# Reading an Antibody Interface Through Its Substitutions

Our target is a bacterial thioesterase domain-containing protein.

Target sequence: MSIIELLGLKTTLISAEKTIVSVSVSDKLMQPYGIVHGGVNALLAETAASLGAKATLPPEYIPVGVDIQTHHLKAVSAGHLIATAEPINIGHSIQVWSVTIHEQTANIVTSFSTVTIKCQKNNK

Starting antibody Fv: VH: QVQLVQSGAEVKKPGASVKVSCKAFGYTFTRYDMHWVRQAPGQGLEWVGWISRDSRFTNYAQKFQGRVTMTRDTSISTAYMELSRLRSDDTAVYYCARDRRKTETIVIWGQGTMVTVSS VL: DIQMTQSPSSVSASVGDRVTIACRASESVIAGVNWYQQRPGKAPQLLIYAADALASGVPSRFSGSGSGTDFTLTINSLQPEDFATYYCQQQLYLPLTFGGGTKLEIK

Here is the predicted structure of the unmutated complex.
Amino acid sequence: MSIIELLGLKTTLISAEKTIVSVSVSDKLMQPYGIVHGGVNALLAETAASLGAKATLPPEYIPVGVDIQTHHLKAVSAGHLIATAEPINIGHSIQVWSVTIHEQTANIVTSFSTVTIKCQKNNK
Amino acid sequence: QVQLVQSGAEVKKPGASVKVSCKAFGYTFTRYDMHWVRQAPGQGLEWVGWISRDSRFTNYAQKFQGRVTMTRDTSISTAYMELSRLRSDDTAVYYCARDRRKTETIVIWGQGTMVTVSS
Amino acid sequence: DIQMTQSPSSVSASVGDRVTIACRASESVIAGVNWYQQRPGKAPQLLIYAADALASGVPSRFSGSGSGTDFTLTINSLQPEDFATYYCQQQLYLPLTFGGGTKLEIK
Repeated sequence: MSIIELLGLKTTLISAEKTIVSVSVSDKLMQPYGIVHGGVNALLAETAASLGAKATLPPEYIPVGVDIQTHHLKAVSAGHLIATAEPINIGHSIQVWSVTIHEQTANIVTSFSTVTIKCQKNNK
Repeated sequence: QVQLVQSGAEVKKPGASVKVSCKAFGYTFTRYDMHWVRQAPGQGLEWVGWISRDSRFTNYAQKFQGRVTMTRDTSISTAYMELSRLRSDDTAVYYCARDRRKTETIVIWGQGTMVTVSS
Repeated sequence: DIQMTQSPSSVSASVGDRVTIACRASESVIAGVNWYQQRPGKAPQLLIYAADALASGVPSRFSGSGSGTDFTLTINSLQPEDFATYYCQQQLYLPLTFGGGTKLEIK
């Protein structure tokens, strides 16, 4: 069982222009004080950016994460987290994606990330 | 509060063009993408296309490719859909529709604009 | 393009009944399915997004389920205002595509 399946991450859009991954807030995501673990923000952001990057690449290329910077802006204890990845720069070998996470019910931004992806040819 | 107000009904002859406007109220126009969906009388919903919140990207359903142009004027918070070379089977109600913030899940719909194509 | 096949095309039911509407995608759409309600002469309204998430302000008698290719909308204990046409819609890949609709009529 992948971490995607274990935590209940749902992909709802894949394209070169935008990729969306969501998760319902549940006990699996919590830290001891009853708010979502900050690492969930980074996990959602990495997943959304990687799917977007893959959508820009020929089949023989894979996206490899190089760097992620995640800002945890608001605490979340319930609802749905929606991560939206959008390209900042799609270079030949390096891509940079922005990922905004918001809580659906309150419609507020709860996290922002930048993700740097290296595009590698899958060695065969 | 949050509202999309579309231009009025249009009657066109085959071969003409129509440009439908969709003015946004009650939210920051530049934060949301805009979709266009049509519905022929007595028929289901059909996605026409989408323009991104910064106008960098458009995507049109294949059957409209080459005939539809979607634009936005951020100075007046208005989106436009222009459909050219009209034919009788383009007769439909055309809706503009806004997504939920950065999600492409359509939540807010305009009132619809009836476009009738008849000779 | 991903085809969304909706069944049944119409259903007659009484107030208080439980109704289930099915939607099948021609290929996997993972969880990228929304459900809309449309009353006659009105624009559609979002009921369910991401296959099973209830939209804001939608009564809890509505529920969605499914993943991959097979999805359902369930209405528990029908109310008079629920008689309308229902559409599924996939958003995983562009172009966005809708099911053909299910008209729910009072018996």

Every structure and binding effect we discuss is computed rather than measured, so any of them may be mistaken.

## 1. H:Asp33Asn

We begin with H:Asp33Asn. (H: and L: mark the antibody's heavy and light chains, each numbered sequentially; target residues have no prefix.) In the starting design, this CDR-H1 aspartate forms a salt bridge with Lys18.

Our model suggests that the substitution hinders recognition of the target. The mutant has no reliable pose, but asparagine is close to aspartate in size, so the lost charge is the likely cause. Our template, meaning the best design so far, remains the starting one.

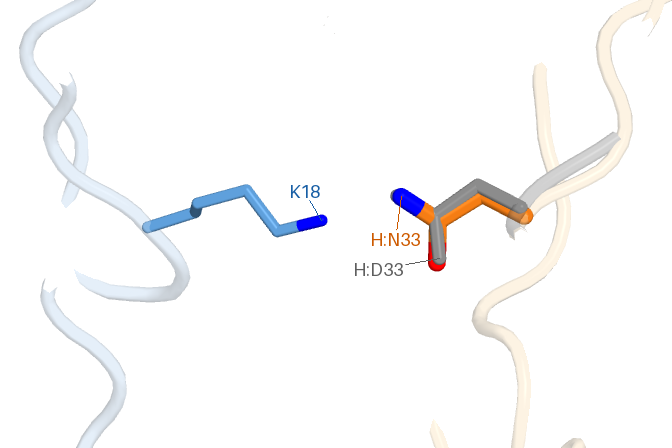
H:Asp33Asn is overlaid on the template's pose near Lys18, with the old side chain gray, the new one orange and the target blue. Each close-up shows one of several predicted models, with close polar atoms joined by dashes; the text follows the consensus of the predictions, so the two can differ.

## 2. L:Tyr49Asn

Now take L:Tyr49Asn. This framework tyrosine lies against Gln104 and hydrogen-bonds to it.

Given this substitution, the mutant is expected to fall short of the template in binding the target. We cannot place it with confidence. Asparagine can form hydrogen bonds too, but it may be too short to reach Gln104. We keep the tyrosine.

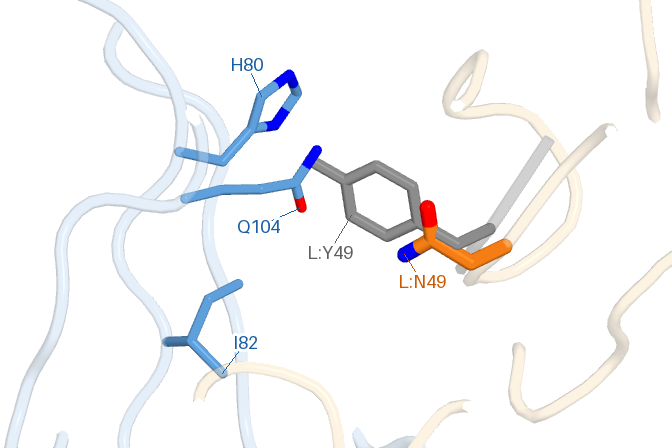
L:Tyr49Asn is shown with target residues His80, Ile82 and Gln104.

## 3. H:Lys102His

H:Lys102His takes us into CDR-H3. The lysine forms a salt bridge with Glu86, hydrogen-bonds to Thr100, and meets Thr84 through both packing and a backbone hydrogen bond.

For this substitution, predicted binding holds about steady, and the template stays. The mutant's pose is uncertain, so contacts cannot tell us why. Perhaps the lysine side chain contributes less than its interactions imply.

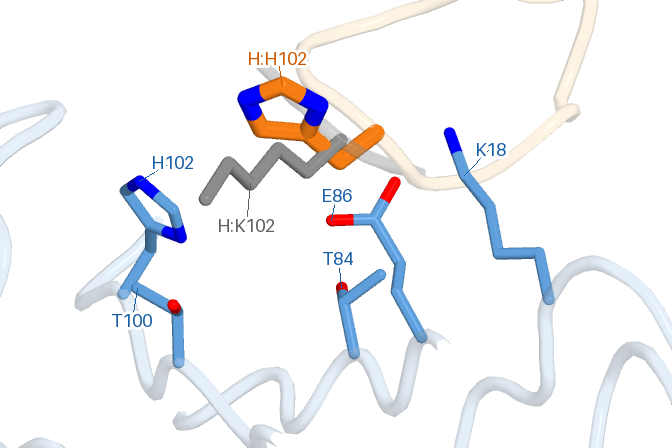
H:Lys102His is shown among target residues Lys18, Thr84, Glu86, Thr100 and His102.

## 4. L:Ala53Leu

Over in CDR-L2, L:Ala53Leu replaces an alanine that makes no consistent contact with the target.

For this mutant, we'd expect binding to be stronger than the template's. The leucine rests against His80, so the longer side chain probably helps by reaching a surface that alanine cannot. This mutant becomes our template.

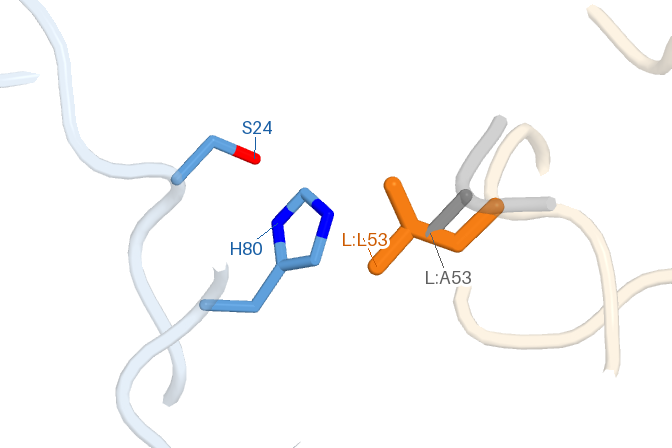
L:Ala53Leu is shown near target residues Ser24 and His80.

## 5. L:Leu53Glu

Staying at that position, L:Leu53Glu exchanges the leucine against His80 for a negatively charged side chain.

Built from the new template, this mutant is predicted to be neither the stronger nor the weaker binder. Glutamate gives up His80 and forms a salt bridge with Lys10. Apparently this position can reach either partner, for a similar benefit. We carry on with leucine.

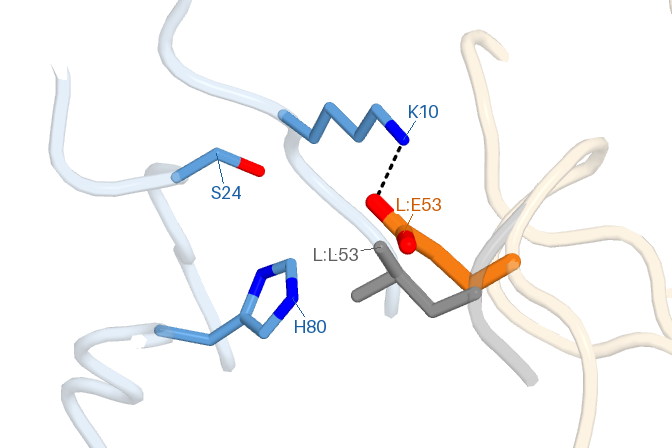
L:Leu53Glu is shown with target residues Lys10, Ser24 and His80.

## 6. H:Arg56Met + L:Tyr49Met

Here we have a pair, H:Arg56Met + L:Tyr49Met. The CDR-H2 arginine hydrogen-bonds to the backbone of Pro87, and the tyrosine, you'll recall, both touches and hydrogen-bonds to Gln104.

Our model suggests that the pair hinders recognition, so neither is kept. H:Met56 finds no lasting contact, while L:Met49 still leans on Gln104 without the hydrogen bond. Elsewhere, H:Thr103 comes to rest on Ile82. The lost hydrogen bonds plausibly outweigh that gain, though we cannot divide the cost between the substitutions.

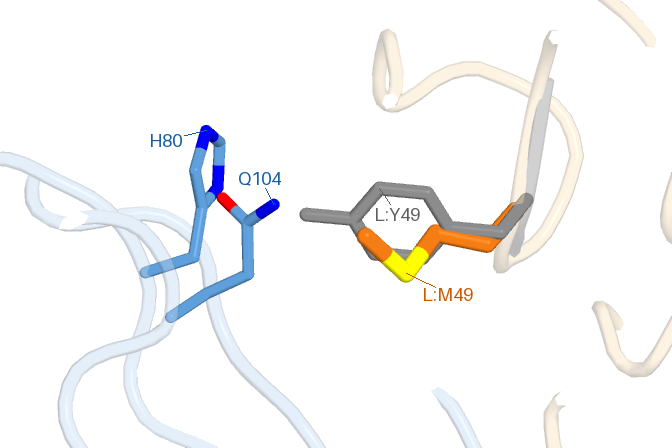
L:Tyr49Met is shown beside target residues His80 and Gln104.

## 7. L:Ala31Val

L:Ala31Val adds two methyl groups to a CDR-L1 alanine that sits against Lys10.

Given this change, the mutant is expected to fall far short of the template in binding. No dependable pose emerges, but a reasonable guess is that the fit is too close for a side chain that branches next to the backbone. Alanine stays.

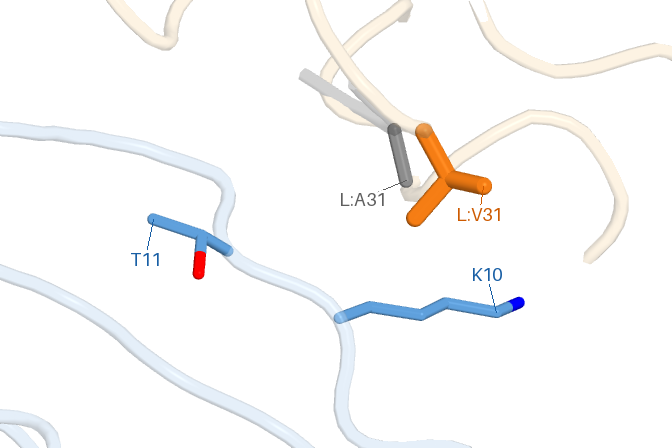
L:Ala31Val is overlaid on the template's pose beside target residues Lys10 and Thr11.

## 8. L:Gln91Asp

What about L:Gln91Asp, in CDR-L3? The glutamine hydrogen-bonds to the backbone of Thr12.

For this substitution, computed binding is much lower, and we keep glutamine. Without a trustworthy structure, we have to reason from chemistry. Aspartate is shorter, lacks the amide's hydrogen-bond donor, and may bring an unpaired charge up against the target's strand.

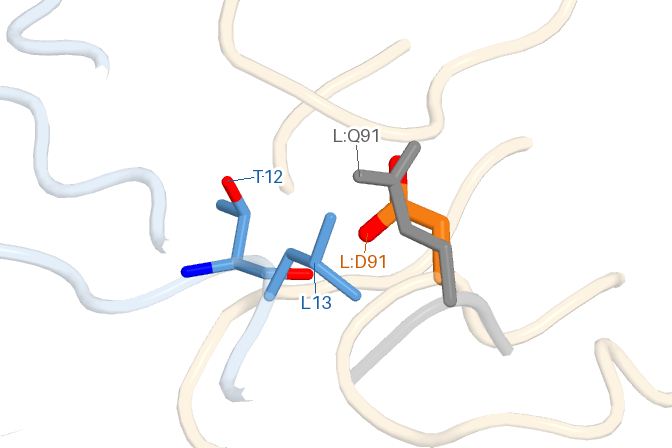
L:Gln91Asp is overlaid on the template's pose beside target residues Thr12 and Leu13.

## 9. H:Arg100Asp + L:Leu92Tyr

H:Arg100Asp + L:Leu92Tyr alters both CDR3 loops. The arginine touches Gln104 and hydrogen-bonds to its backbone. The leucine lies along the strand from Thr11 to Ile14, making backbone-to-backbone hydrogen bonds with Thr12 and Ile14.

For this mutant, we'd expect binding to be far weaker than the template's. Its contacts are unresolved, and the charge reversal, the larger ring or both could be responsible. Neither goes forward.

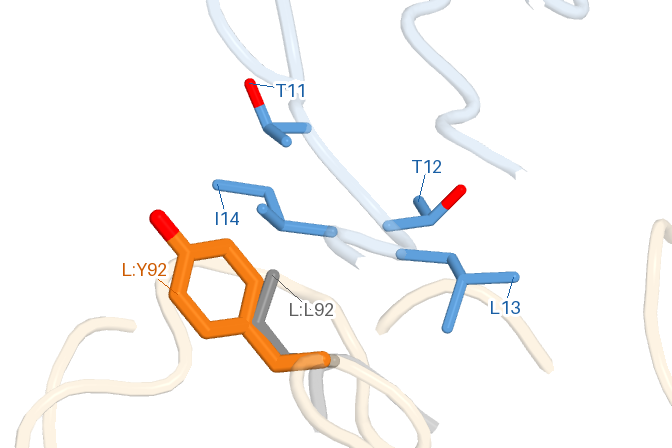
L:Leu92Tyr is shown along target residues Thr11, Thr12, Leu13 and Ile14.

## 10. L:Tyr49Asn + L:Gln91Leu

L:Tyr49Asn + L:Gln91Leu revisits the tyrosine that hydrogen-bonds to Gln104 and the glutamine that does so to the backbone of Thr12.

Set beside the template it comes from, this mutant is predicted to be much the weaker binder, and we leave it behind. Its pose is unclear. L:Tyr49Asn alone carries a smaller penalty on the earlier template, which hints that L:Gln91Leu adds to the loss. That would make sense, since the side chain of leucine, like that of aspartate, cannot donate a hydrogen bond.

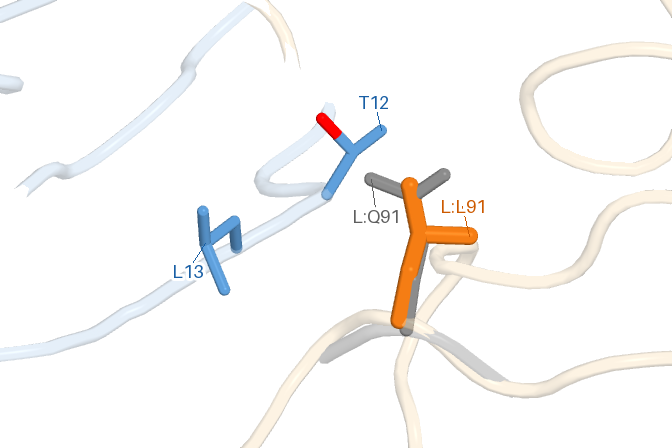
L:Gln91Leu is shown with target residues Thr12 and Leu13.

## 11. L:Gly32His

Back in CDR-L1, L:Gly32His puts a ring where a glycine only grazes Thr11 and Thr12.

Our model suggests that this severely hinders recognition, and it offers no convincing pose. Glycine may matter because it takes so little room, or because it permits a particular loop shape. Light contact need not mean spare space. The template is unchanged.

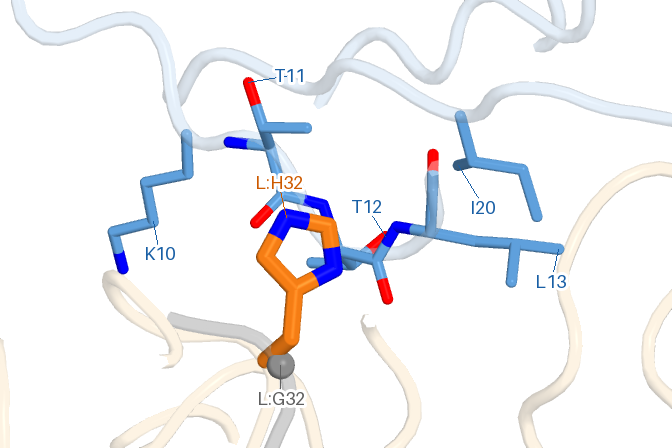
L:Gly32His is overlaid on the template's pose near target residues Lys10 through Leu13 and Ile20.

## 12. H:Lys102Tyr + H:Glu104Phe

H:Lys102Tyr + H:Glu104Phe turns two charged CDR-H3 residues aromatic. The lysine engages Thr84, Glu86 and Thr100 as before. The glutamate lies against Leu13 and Lys18, forming a salt bridge with the latter.

Given this pair, the mutant is expected to far surpass the template in binding, and it takes over that role. H:Tyr102 keeps the backbone hydrogen bond to Thr84 and settles against the target's Thr100, His102 and Val109. H:Phe104 covers Leu13 and Lys18. Nearby, H:Thr103 gains contact with Ile82, while H:Arg100 stops packing against Gln104.

Notice that both salt bridges are gone. Burying this strand surface under rings is probably worth more than those charge pairs, although we cannot credit either substitution alone.

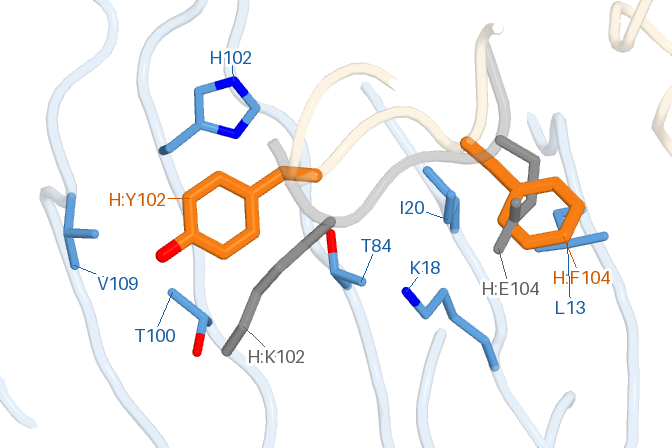
H:Lys102Tyr + H:Glu104Phe is shown with target residues Leu13, Lys18, Ile20, Thr84, Thr100, His102 and Val109.

## 13. L:Leu92Trp

On this template, consider L:Leu92Trp. The leucine still runs alongside Thr11 through Ile14, its backbone hydrogen-bonded to that of Ile14.

For this substitution, modelled binding is much lower, so leucine stays. We get no reliable pose, but this time the position is changed alone. A bulky ring may push the loop away from the strand, which would also fit the earlier pair containing L:Leu92Tyr.

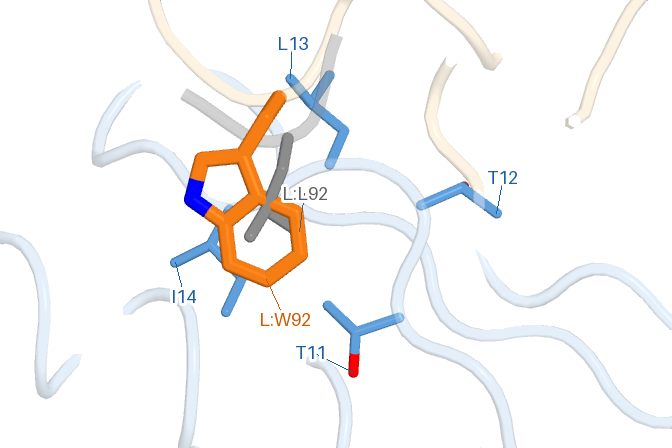
L:Leu92Trp is shown along target residues Thr11 through Ile14.

## 14. H:Phe57Pro

H:Phe57Pro replaces a CDR-H2 phenylalanine that rests on Glu17 and Pro87.

For this mutant, we'd expect binding roughly on par with the template's. Proline only brushes Glu17, H:Arg56 loses its hydrogen bond to Pro87, and H:Phe104 loses contact with Lys18. H:Arg53 also ends up near the like charge of Lys18. These changes all look unfavorable, so the contacts do not explain the result. We retain phenylalanine.

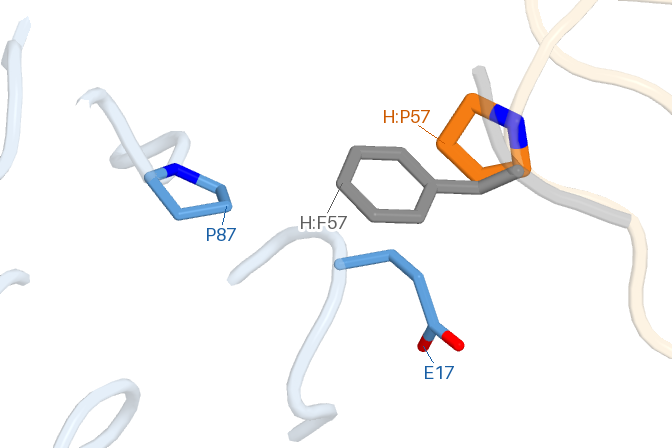
H:Phe57Pro is shown with target residues Glu17 and Pro87.

## 15. L:Ile30Asn

L:Ile30Asn puts a polar side chain in CDR-L1, where isoleucine lies against Thr11.

Built from the template, this mutant is predicted to be the stronger binder, and we carry it forward. Asparagine stays against Thr11 and adds a hydrogen bond to its backbone. That bond plausibly outweighs the losses elsewhere: H:Thr103 leaves Ile82, and L:Ala50 loses its backbone hydrogen bond to Lys10.

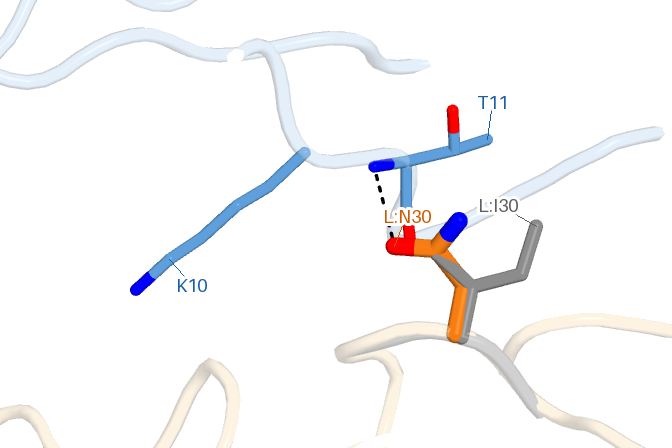
L:Ile30Asn is shown beside target residues Lys10 and Thr11.

## What this target wants from a binder

The best design in the series carries L:Ala53Leu + H:Lys102Tyr + H:Glu104Phe + L:Ile30Asn. It is predicted to bind far better than the start, with a confidently modelled interface.

Its sequence: VH: QVQLVQSGAEVKKPGASVKVSCKAFGYTFTRYDMHWVRQAPGQGLEWVGWISRDSRFTNYAQKFQGRVTMTRDTSISTAYMELSRLRSDDTAVYYCARDRRYTFTIVIWGQGTMVTVSS VL: DIQMTQSPSSVSASVGDRVTIACRASESVNAGVNWYQQRPGKAPQLLIYAADLLASGVPSRFSGSGSGTDFTLTINSLQPEDFATYYCQQQLYLPLTFGGGTKLEIK

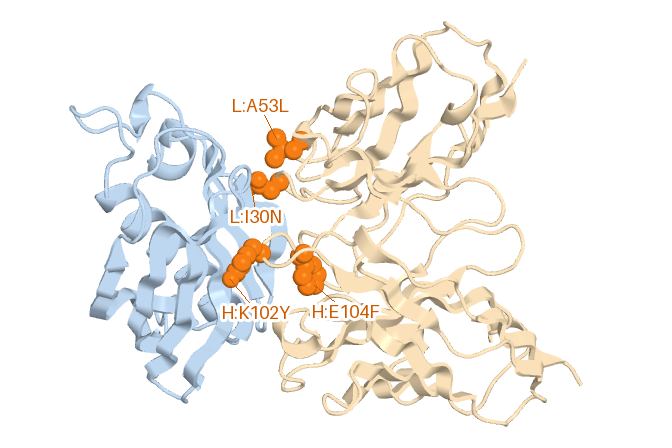
The whole final complex shows the target in pale blue and the antibody in pale orange, with side chains that differ from the start as orange spheres.

So what do the predictions favor? First, a close fit along the target strand from Lys10 to Ile14. That means amides at L:30 and L:91 to hydrogen-bond with its backbone, small residues at L:31 and L:32, and leucine at L:92.

Second, they favor aromatic side chains together at H:102 and H:104, covering Thr100, His102 and Val109 on one side and Leu13 and Lys18 on the other. Around these, they favor a negative charge at H:33 facing Lys18, tyrosine at L:49 facing Gln104, and a side chain at L:53 long enough to reach the target, whether leucine or glutamate. H:57 appears more forgiving, at least of proline.

The changes to avoid, on these predictions, are added bulk at L:31, L:32 or L:92, and loss of the polar contacts made by H:Asp33, L:Tyr49 and L:Gln91.